Client: The target is a DUF2442 domain-containing protein from Flavobacteriales: MMTLIWVTKAEYVSDYKINFTFNTGEEVIVNLEQYLDDGIFLKLKKKDYFRNFKLNSWTVEWENGADFSPEFLYSLKPDKELIL
My starting antibody Fv is: VH: QVQLQQPGAELVKPGASVKMSCKASGYSFSFHAFTWVKQRPGQGLEWIGDIFMASGRTNYNEKFKSKATLTVDTSSSTAYMQLRSLTSEDSAVYYCARVDALSFSSSTGMDYWGQGTSVTVSS VL: DIVLTQSPVSLAVSLGQRATISCRASESVSVGDYRYLYWYQQKPGQAPKLLIYRGSNLASGIPARFSGSGSRTDFTLTIHPVEADDVATYYCQQYINFQATFGGGTKLEIK
Where do they meet?

Consultant: The heavy CDR-H3 loop lies along target Asp67 to Pro70, beside the aromatic target residues Tyr35, Phe41, Phe68 and Phe72. CDR-H2 reaches target Ser75 and Lys77, while the light chain covers target Met2 to Ile5, Trp58, Glu71 and Tyr74. Numbering is sequential along each chain. All structures and outcomes here are computed, with no experimental check.

Client: The starting design is our reference. Heavy Phe104 touches target Trp58, Thr59, Ser69 and Pro70; light Gly32 grazes Trp58. How would you classify binding with heavy F104I/light G32A?

Consultant: Predicted to be unchanged. Ile104 loses Thr59 but keeps the rest, plus a backbone hydrogen bond to target Asp67. Ala32 only skims target Ser57. New hydrogen bonds elsewhere bring no net gain.

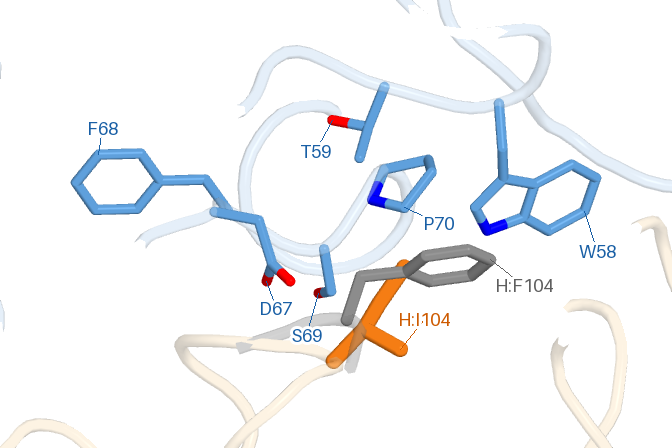
Heavy F104I near target Trp58, Ser69 and Pro70, with the old side chain gray, the new one orange and target residues blue. Here and below, any dashes link polar atoms that lie close in one sampled model; the text goes by what most predictions agree on, which may be fewer bonds.

Client: Heavy Leu102 nestles among target Tyr35, Phe41, Phe68 and Phe72. How would L102F fare?

Consultant: Likely on par with the reference. Phe102 keeps those contacts and the backbone hydrogen bond to target Ser69, so this patch seems to accept either hydrophobic shape.

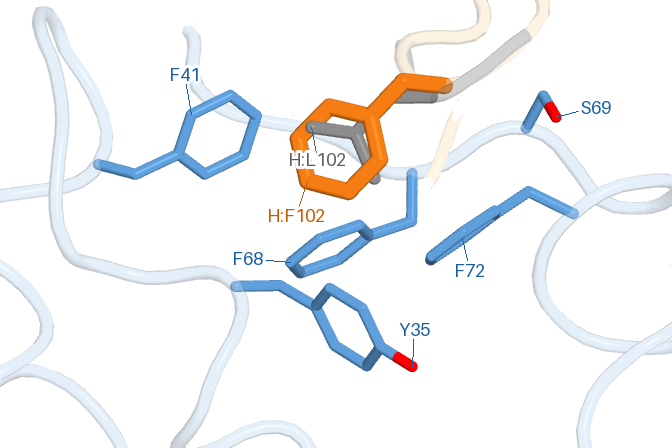
Heavy L102F among target Tyr35, Phe41, Phe68 and Phe72.

Client: Heavy Ser105 hydrogen-bonds to target Asp67, and light Tyr36 touches target Leu4. Does heavy S105V/light Y36F damage the interface?

Consultant: Yes, binding likely suffers, and no reliable bound arrangement emerges. Each mutation removes a hydroxyl. Losing the one facing Asp67 is a plausible cause, but their effects aren't separated.

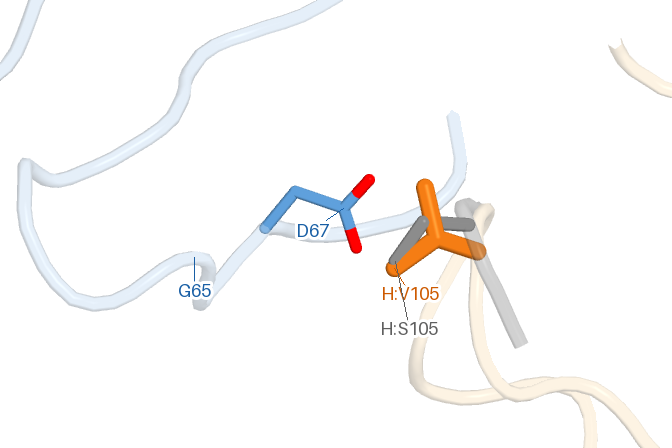
Heavy S105V near target Gly65 and Asp67.

Client: Heavy Ser30 makes no lasting contact with the target. Verdict on S30T?

Consultant: Neutral, as modelled. Thr30 makes none either, which probably explains it. Light Asn97 loses contact with target Met2 at no apparent cost.

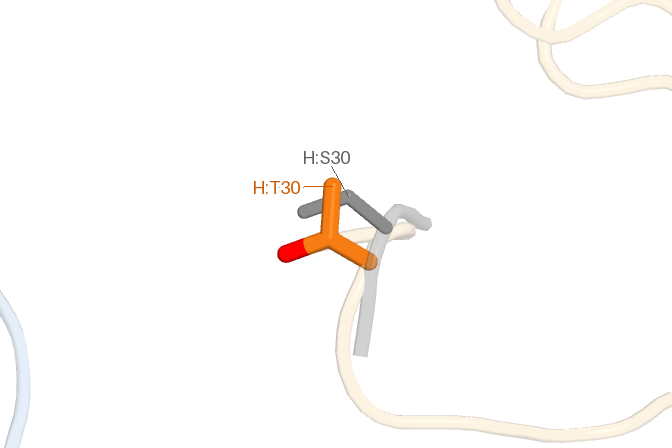
Heavy S30T, with no target residue near enough to draw.

Client: Light Val31 rests against target Leu4 and Trp58. Does V31F, together with heavy S30T, improve affinity?

Consultant: No, predicted affinity is steady. Phe31 keeps Leu4 but loses Trp58, and Thr30 stays clear of the target. The larger side chain apparently finds nothing extra to grip.

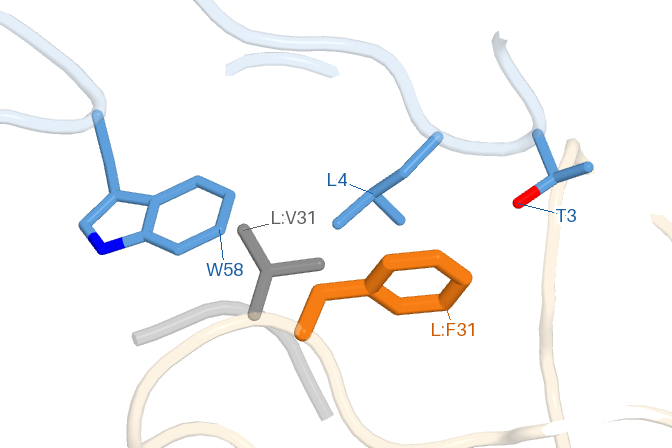
Light V31F near target Thr3, Leu4 and Trp58.

Client: Back to heavy Ser105, on target Asp67, and light Tyr36, on target Leu4. What does heavy S105T/light Y36W do?

Consultant: Computed binding is unchanged. Thr105 still hydrogen-bonds to Asp67, while Trp36 loses Leu4. Threonine is shaped like valine but has a hydroxyl, which suggests that group matters, though the accompanying light mutations differ.

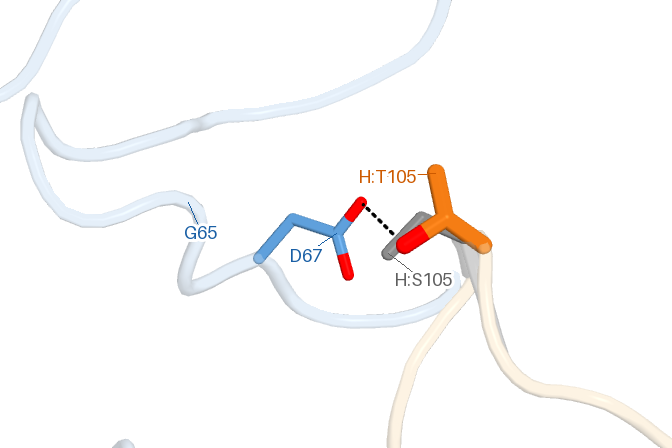
Heavy S105T near target Gly65 and Asp67.

Client: Heavy Phe31 leans on target Tyr35, and heavy Ser103 hydrogen-bonds to target Asp67. How would you classify binding with heavy F31I/S103G?

Consultant: Decreased, in the prediction, and the complex is too uncertain to read contacts from. Glycine lacks the hydroxyl and may loosen the loop, but Ile31 could contribute too.

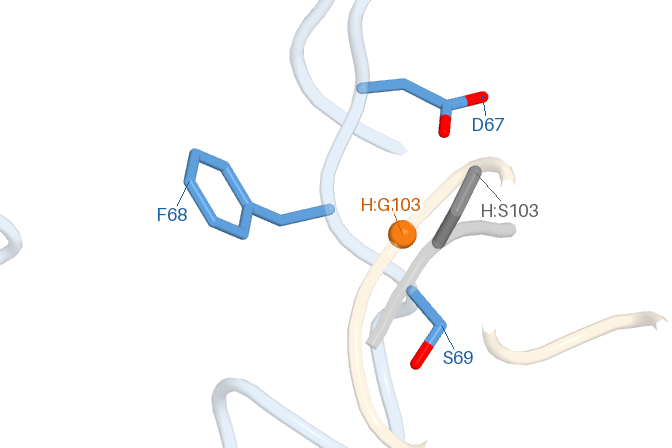
Heavy S103G near target Asp67, Phe68 and Ser69.

Client: Heavy Ser55 just brushes target Ser75 and Leu76. How would S55W fare?

Consultant: Likely worse than the reference, with no dependable placement on the target. Tryptophan may be too bulky beside the end of that helix.

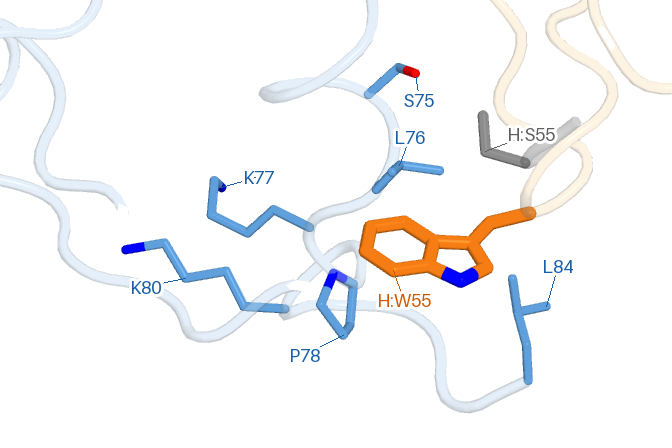
Heavy S55W near target Ser75, Leu76, Lys77 and Pro78.

Client: Heavy Ser103 bonds to target Asp67, and light Gly32 skims target Trp58. Does heavy S103N/light G32V harm the interface?

Consultant: Yes, binding likely suffers, and the bound geometry is uncertain. Asparagine can donate hydrogen bonds but may fit poorly in serine's place. Valine could also strain a loop that had glycine.

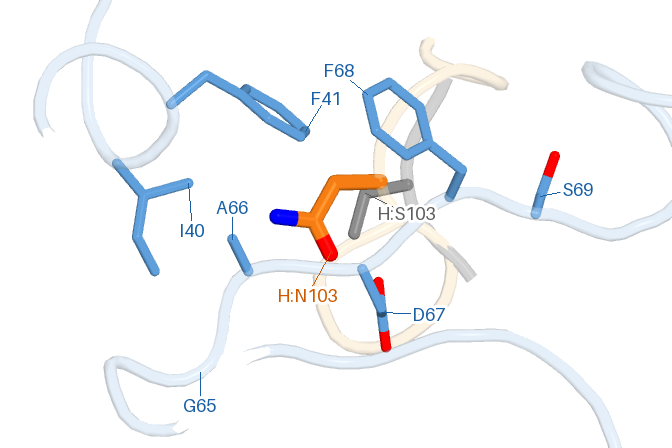
Heavy S103N near target Phe41, Asp67, Phe68 and Ser69.

Client: Heavy Phe31 lies against target Tyr35. Verdict on F31R?

Consultant: Predicted to be beneficial, so this becomes the reference. Arg31 trades the aromatic contact for a salt bridge with target Asp38. A long, positive side chain seems to suit this acidic edge of the site.

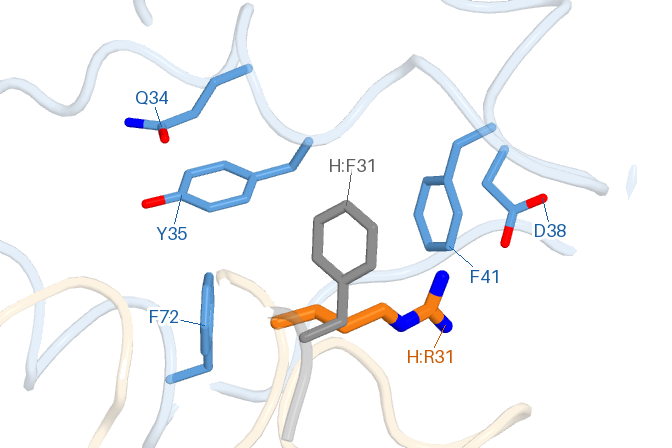
Heavy F31R near target Tyr35, Asp38 and Phe41.

Client: Heavy Ser55 now hydrogen-bonds to the backbone of target Ser75 and touches Leu76. Does S55Y improve affinity?

Consultant: No, predicted affinity drops. Tyr55 keeps Leu76 but loses the hydrogen bond. Contacts with target Tyr35, Thr3 and Ile5 slip elsewhere, though one with Met2 appears. As with tryptophan, a large ring may push the antibody out of position.

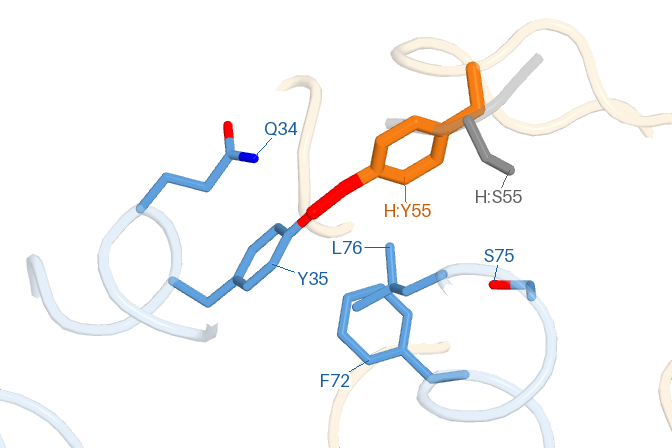
Heavy S55Y near target Phe72, Ser75 and Leu76.

Client: Heavy Ser30 now grazes target Gln34, Tyr35 and Phe72, while heavy Phe52 sits against Phe72 and Ser75. What follows from heavy S30T/F52Y?

Consultant: Modelled binding becomes stronger, and both mutations join the reference. Each residue keeps the same neighbors, and heavy Arg31 even loses its salt bridge, so the contacts don't explain the gain. The earlier neutrality of S30T hints at Tyr52, but that isn't isolated.

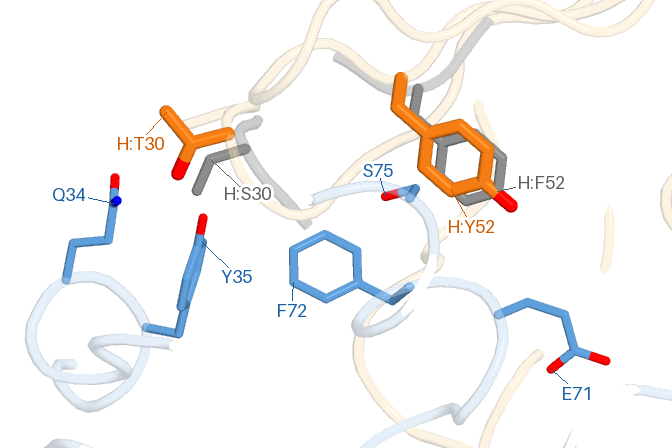
Heavy S30T/F52Y near target Gln34, Tyr35, Phe72 and Ser75.

Client: Heavy Ala101 makes only glancing contact with target Ser69 and Phe72. How would you classify binding with A101Y?

Consultant: Sharply decreased, by prediction. Tyr101 adds no real contact, and heavy Tyr52 loses target Phe72, so the ring may crowd the neighboring loop. Neither the return of heavy Arg31's salt bridge nor a new light-chain contact with target Ser75 compensates.

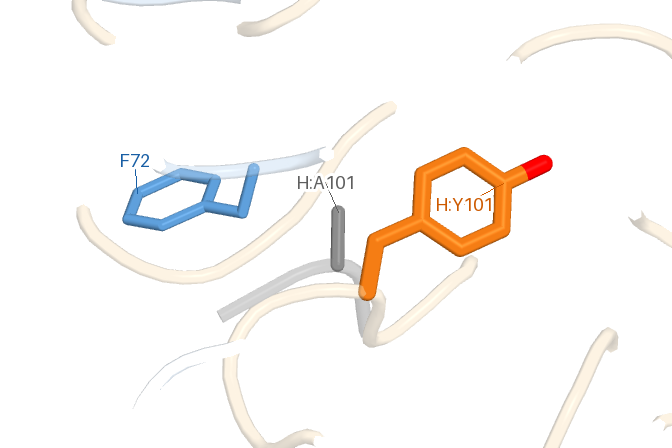
Heavy A101Y near target Phe72.

Client: Heavy Arg31 now only skirts target Tyr35, Asp38, Phe41 and Phe72; light Asn97 touches target Thr3. How would heavy R31I/light N97D fare?

Consultant: Likely far worse than the reference. Ile31 meets Tyr35, and Asp97 touches target Met2 and Thr3, so contacts alone don't explain it. Both mutations make the antibody more negative, possibly unhelpful against this acidic site, and aspartate lacks asparagine's side-chain hydrogen-bond donor.

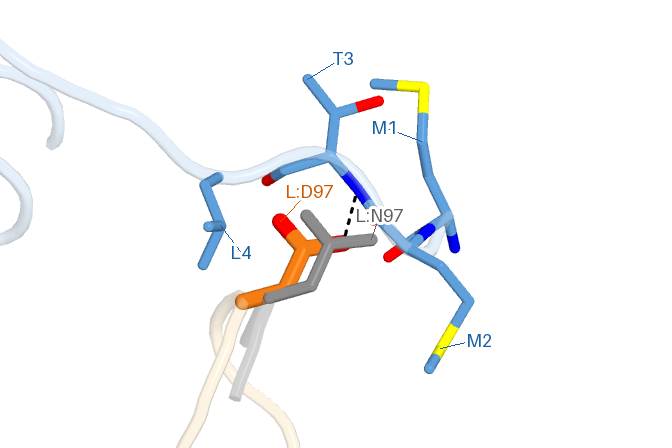
Light N97D near target Met2, Thr3 and Leu4.

Client: Heavy Val99 has no lasting target contact; heavy Phe104 touches target Trp58, Thr59, Ser69 and Pro70. Does heavy V99R/F104I damage the interface?

Consultant: No, it likely benefits binding, and the pair enters the reference. Ile104 keeps Ser69, Pro70 and its backbone bond to target Asp67, but releases Trp58 and Thr59. Heavy Ser103 gains target Phe41, and light Asn97 gains target Leu4. Arg99 stays off the target, though it might help through charge or loop shape. Neither mutation can be credited alone.

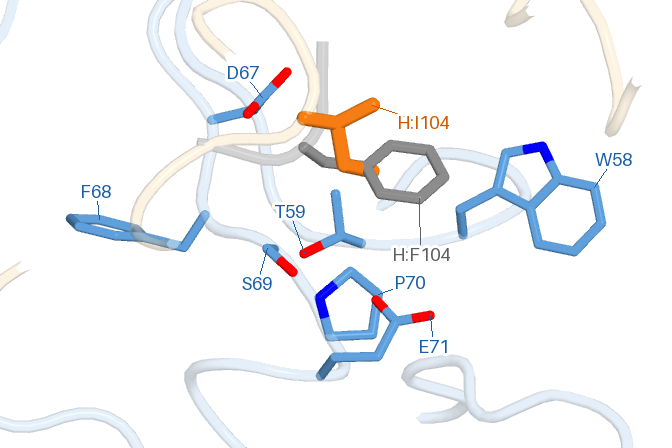
Heavy F104I near target Trp58, Asp67, Ser69 and Pro70.

Client: Light Val31 now touches target Trp58. Verdict on V31F alone?

Consultant: Expected to be neutral. Phe31 reaches target Leu4 as well as Trp58, yet extra bulk again seems to offer nothing here.

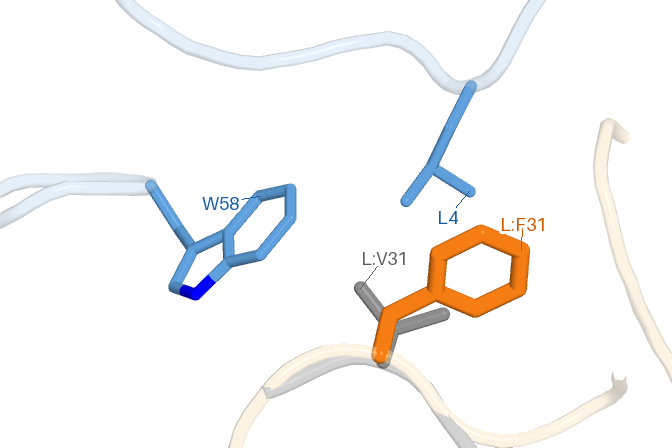
Light V31F near target Leu4 and Trp58.

Client: Heavy Leu102 occupies the aromatic patch, and heavy Ser105 hydrogen-bonds to target Asp67. Does heavy L102F/S105R improve affinity?

Consultant: No, predicted affinity drops steeply. Phe102 keeps its contacts, but Arg105 leaves Asp67 for target Gly65, despite its opposite charge. Heavy Tyr52 and Ser103 lose target Phe72 and Phe41, and gains elsewhere, including heavy Arg31's salt bridge, don't compensate. L102F was harmless in the starting design, so I suspect the lost bonds to Asp67.

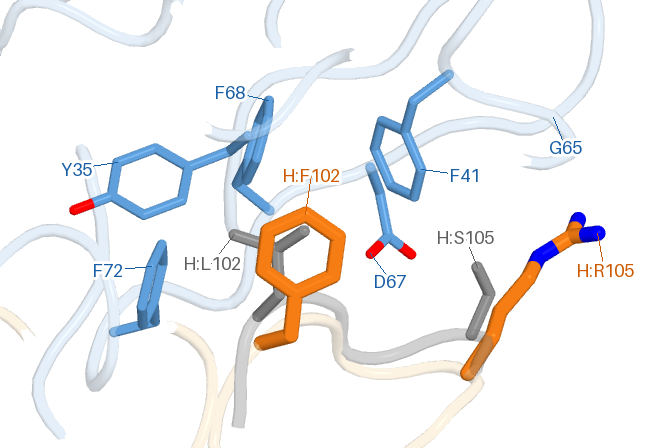
Heavy L102F/S105R near target Tyr35, Phe41, Gly65, Asp67 and Phe72.

Client: Heavy Arg57 hydrogen-bonds to the backbone of target Ser75 and Lys77, close to that lysine's positive charge. What does heavy R57L/L102F do, with Leu102 again starting in the aromatic patch?

Consultant: Computed binding becomes much weaker. Phe102 holds the patch, and Leu57 touches Ser75 but cannot make arginine's hydrogen bonds. Heavy Ser55 loses its bond to Ser75 too, and contacts with target Phe41 and Ile5 go, while one with Tyr35 returns. Those bonds probably outweigh any charge repulsion, though R57L isn't isolated.

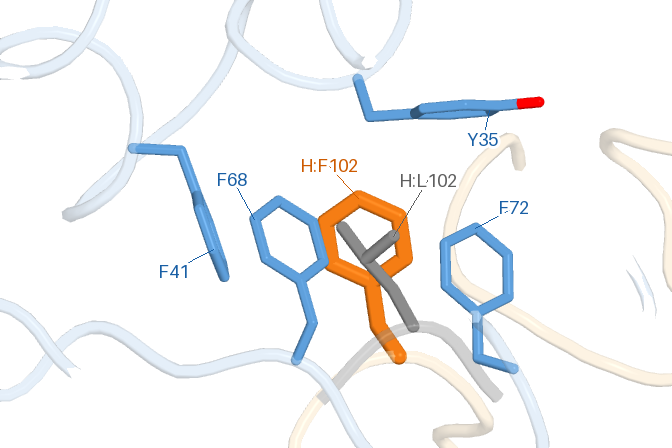
Heavy L102F among target Tyr35, Phe41, Phe68 and Phe72.

Client: Which design comes out best overall?

Consultant: The one carrying heavy S30T/F31R/F52Y/V99R/F104I, with the light chain unchanged. It has a confidently modelled interface and is predicted to bind far better than the start.
Its sequence is: VH: QVQLQQPGAELVKPGASVKMSCKASGYSFTRHAFTWVKQRPGQGLEWIGDIYMASGRTNYNEKFKSKATLTVDTSSSTAYMQLRSLTSEDSAVYYCARRDALSISSSTGMDYWGQGTSVTVSS VL: DIVLTQSPVSLAVSLGQRATISCRASESVSVGDYRYLYWYQQKPGQAPKLLIYRGSNLASGIPARFSGSGSRTDFTLTIHPVEADDVATYYCQQYINFQATFGGGTKLEIK

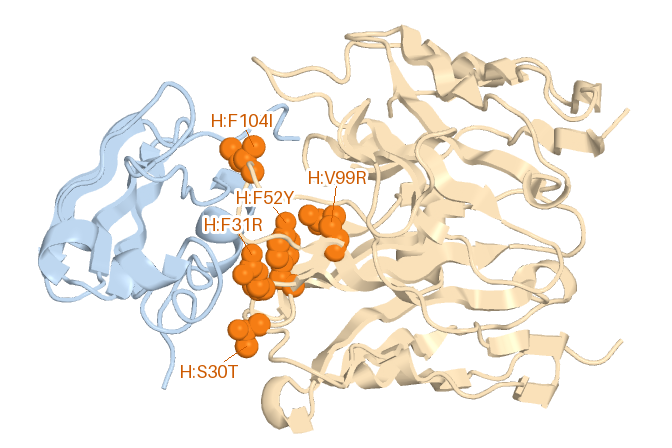
The whole final complex, with the target pale blue, the binder pale orange and the side chains that differ from the start as orange spheres.

Client: So what does this target want from a binder?

Consultant: The predictions favor a hydrophobic anchor at heavy 102, leucine or phenylalanine, in the target's aromatic patch. Around target Asp67, they favor small hydroxyl side chains: serine at heavy 103, and serine or threonine at heavy 105. Heavy 104 covers target Ser69 and Pro70 with isoleucine or phenylalanine.

In CDR-H2, they favor Tyr52 against target Phe72, with Ser55 and Arg57 bonding to the target backbone around Ser75. Arginine is preferred at heavy 31, although its salt bridge comes and goes. Heavy Thr30 and Arg99 belong to improved pairs, with their own contributions unresolved. On the light chain, the best design retains Asn97 along target Thr3 and Leu4, Phe98 against target Ile5 and Glu71, and Val31 on target Trp58.

The predictions argue against large rings at heavy 55 and 101. Less certainly, because those mutations came in pairs, they argue against isoleucine at heavy 31, aspartate at light 97, and giving up the hydrogen-bonding side chains at heavy 57, 103 and 105.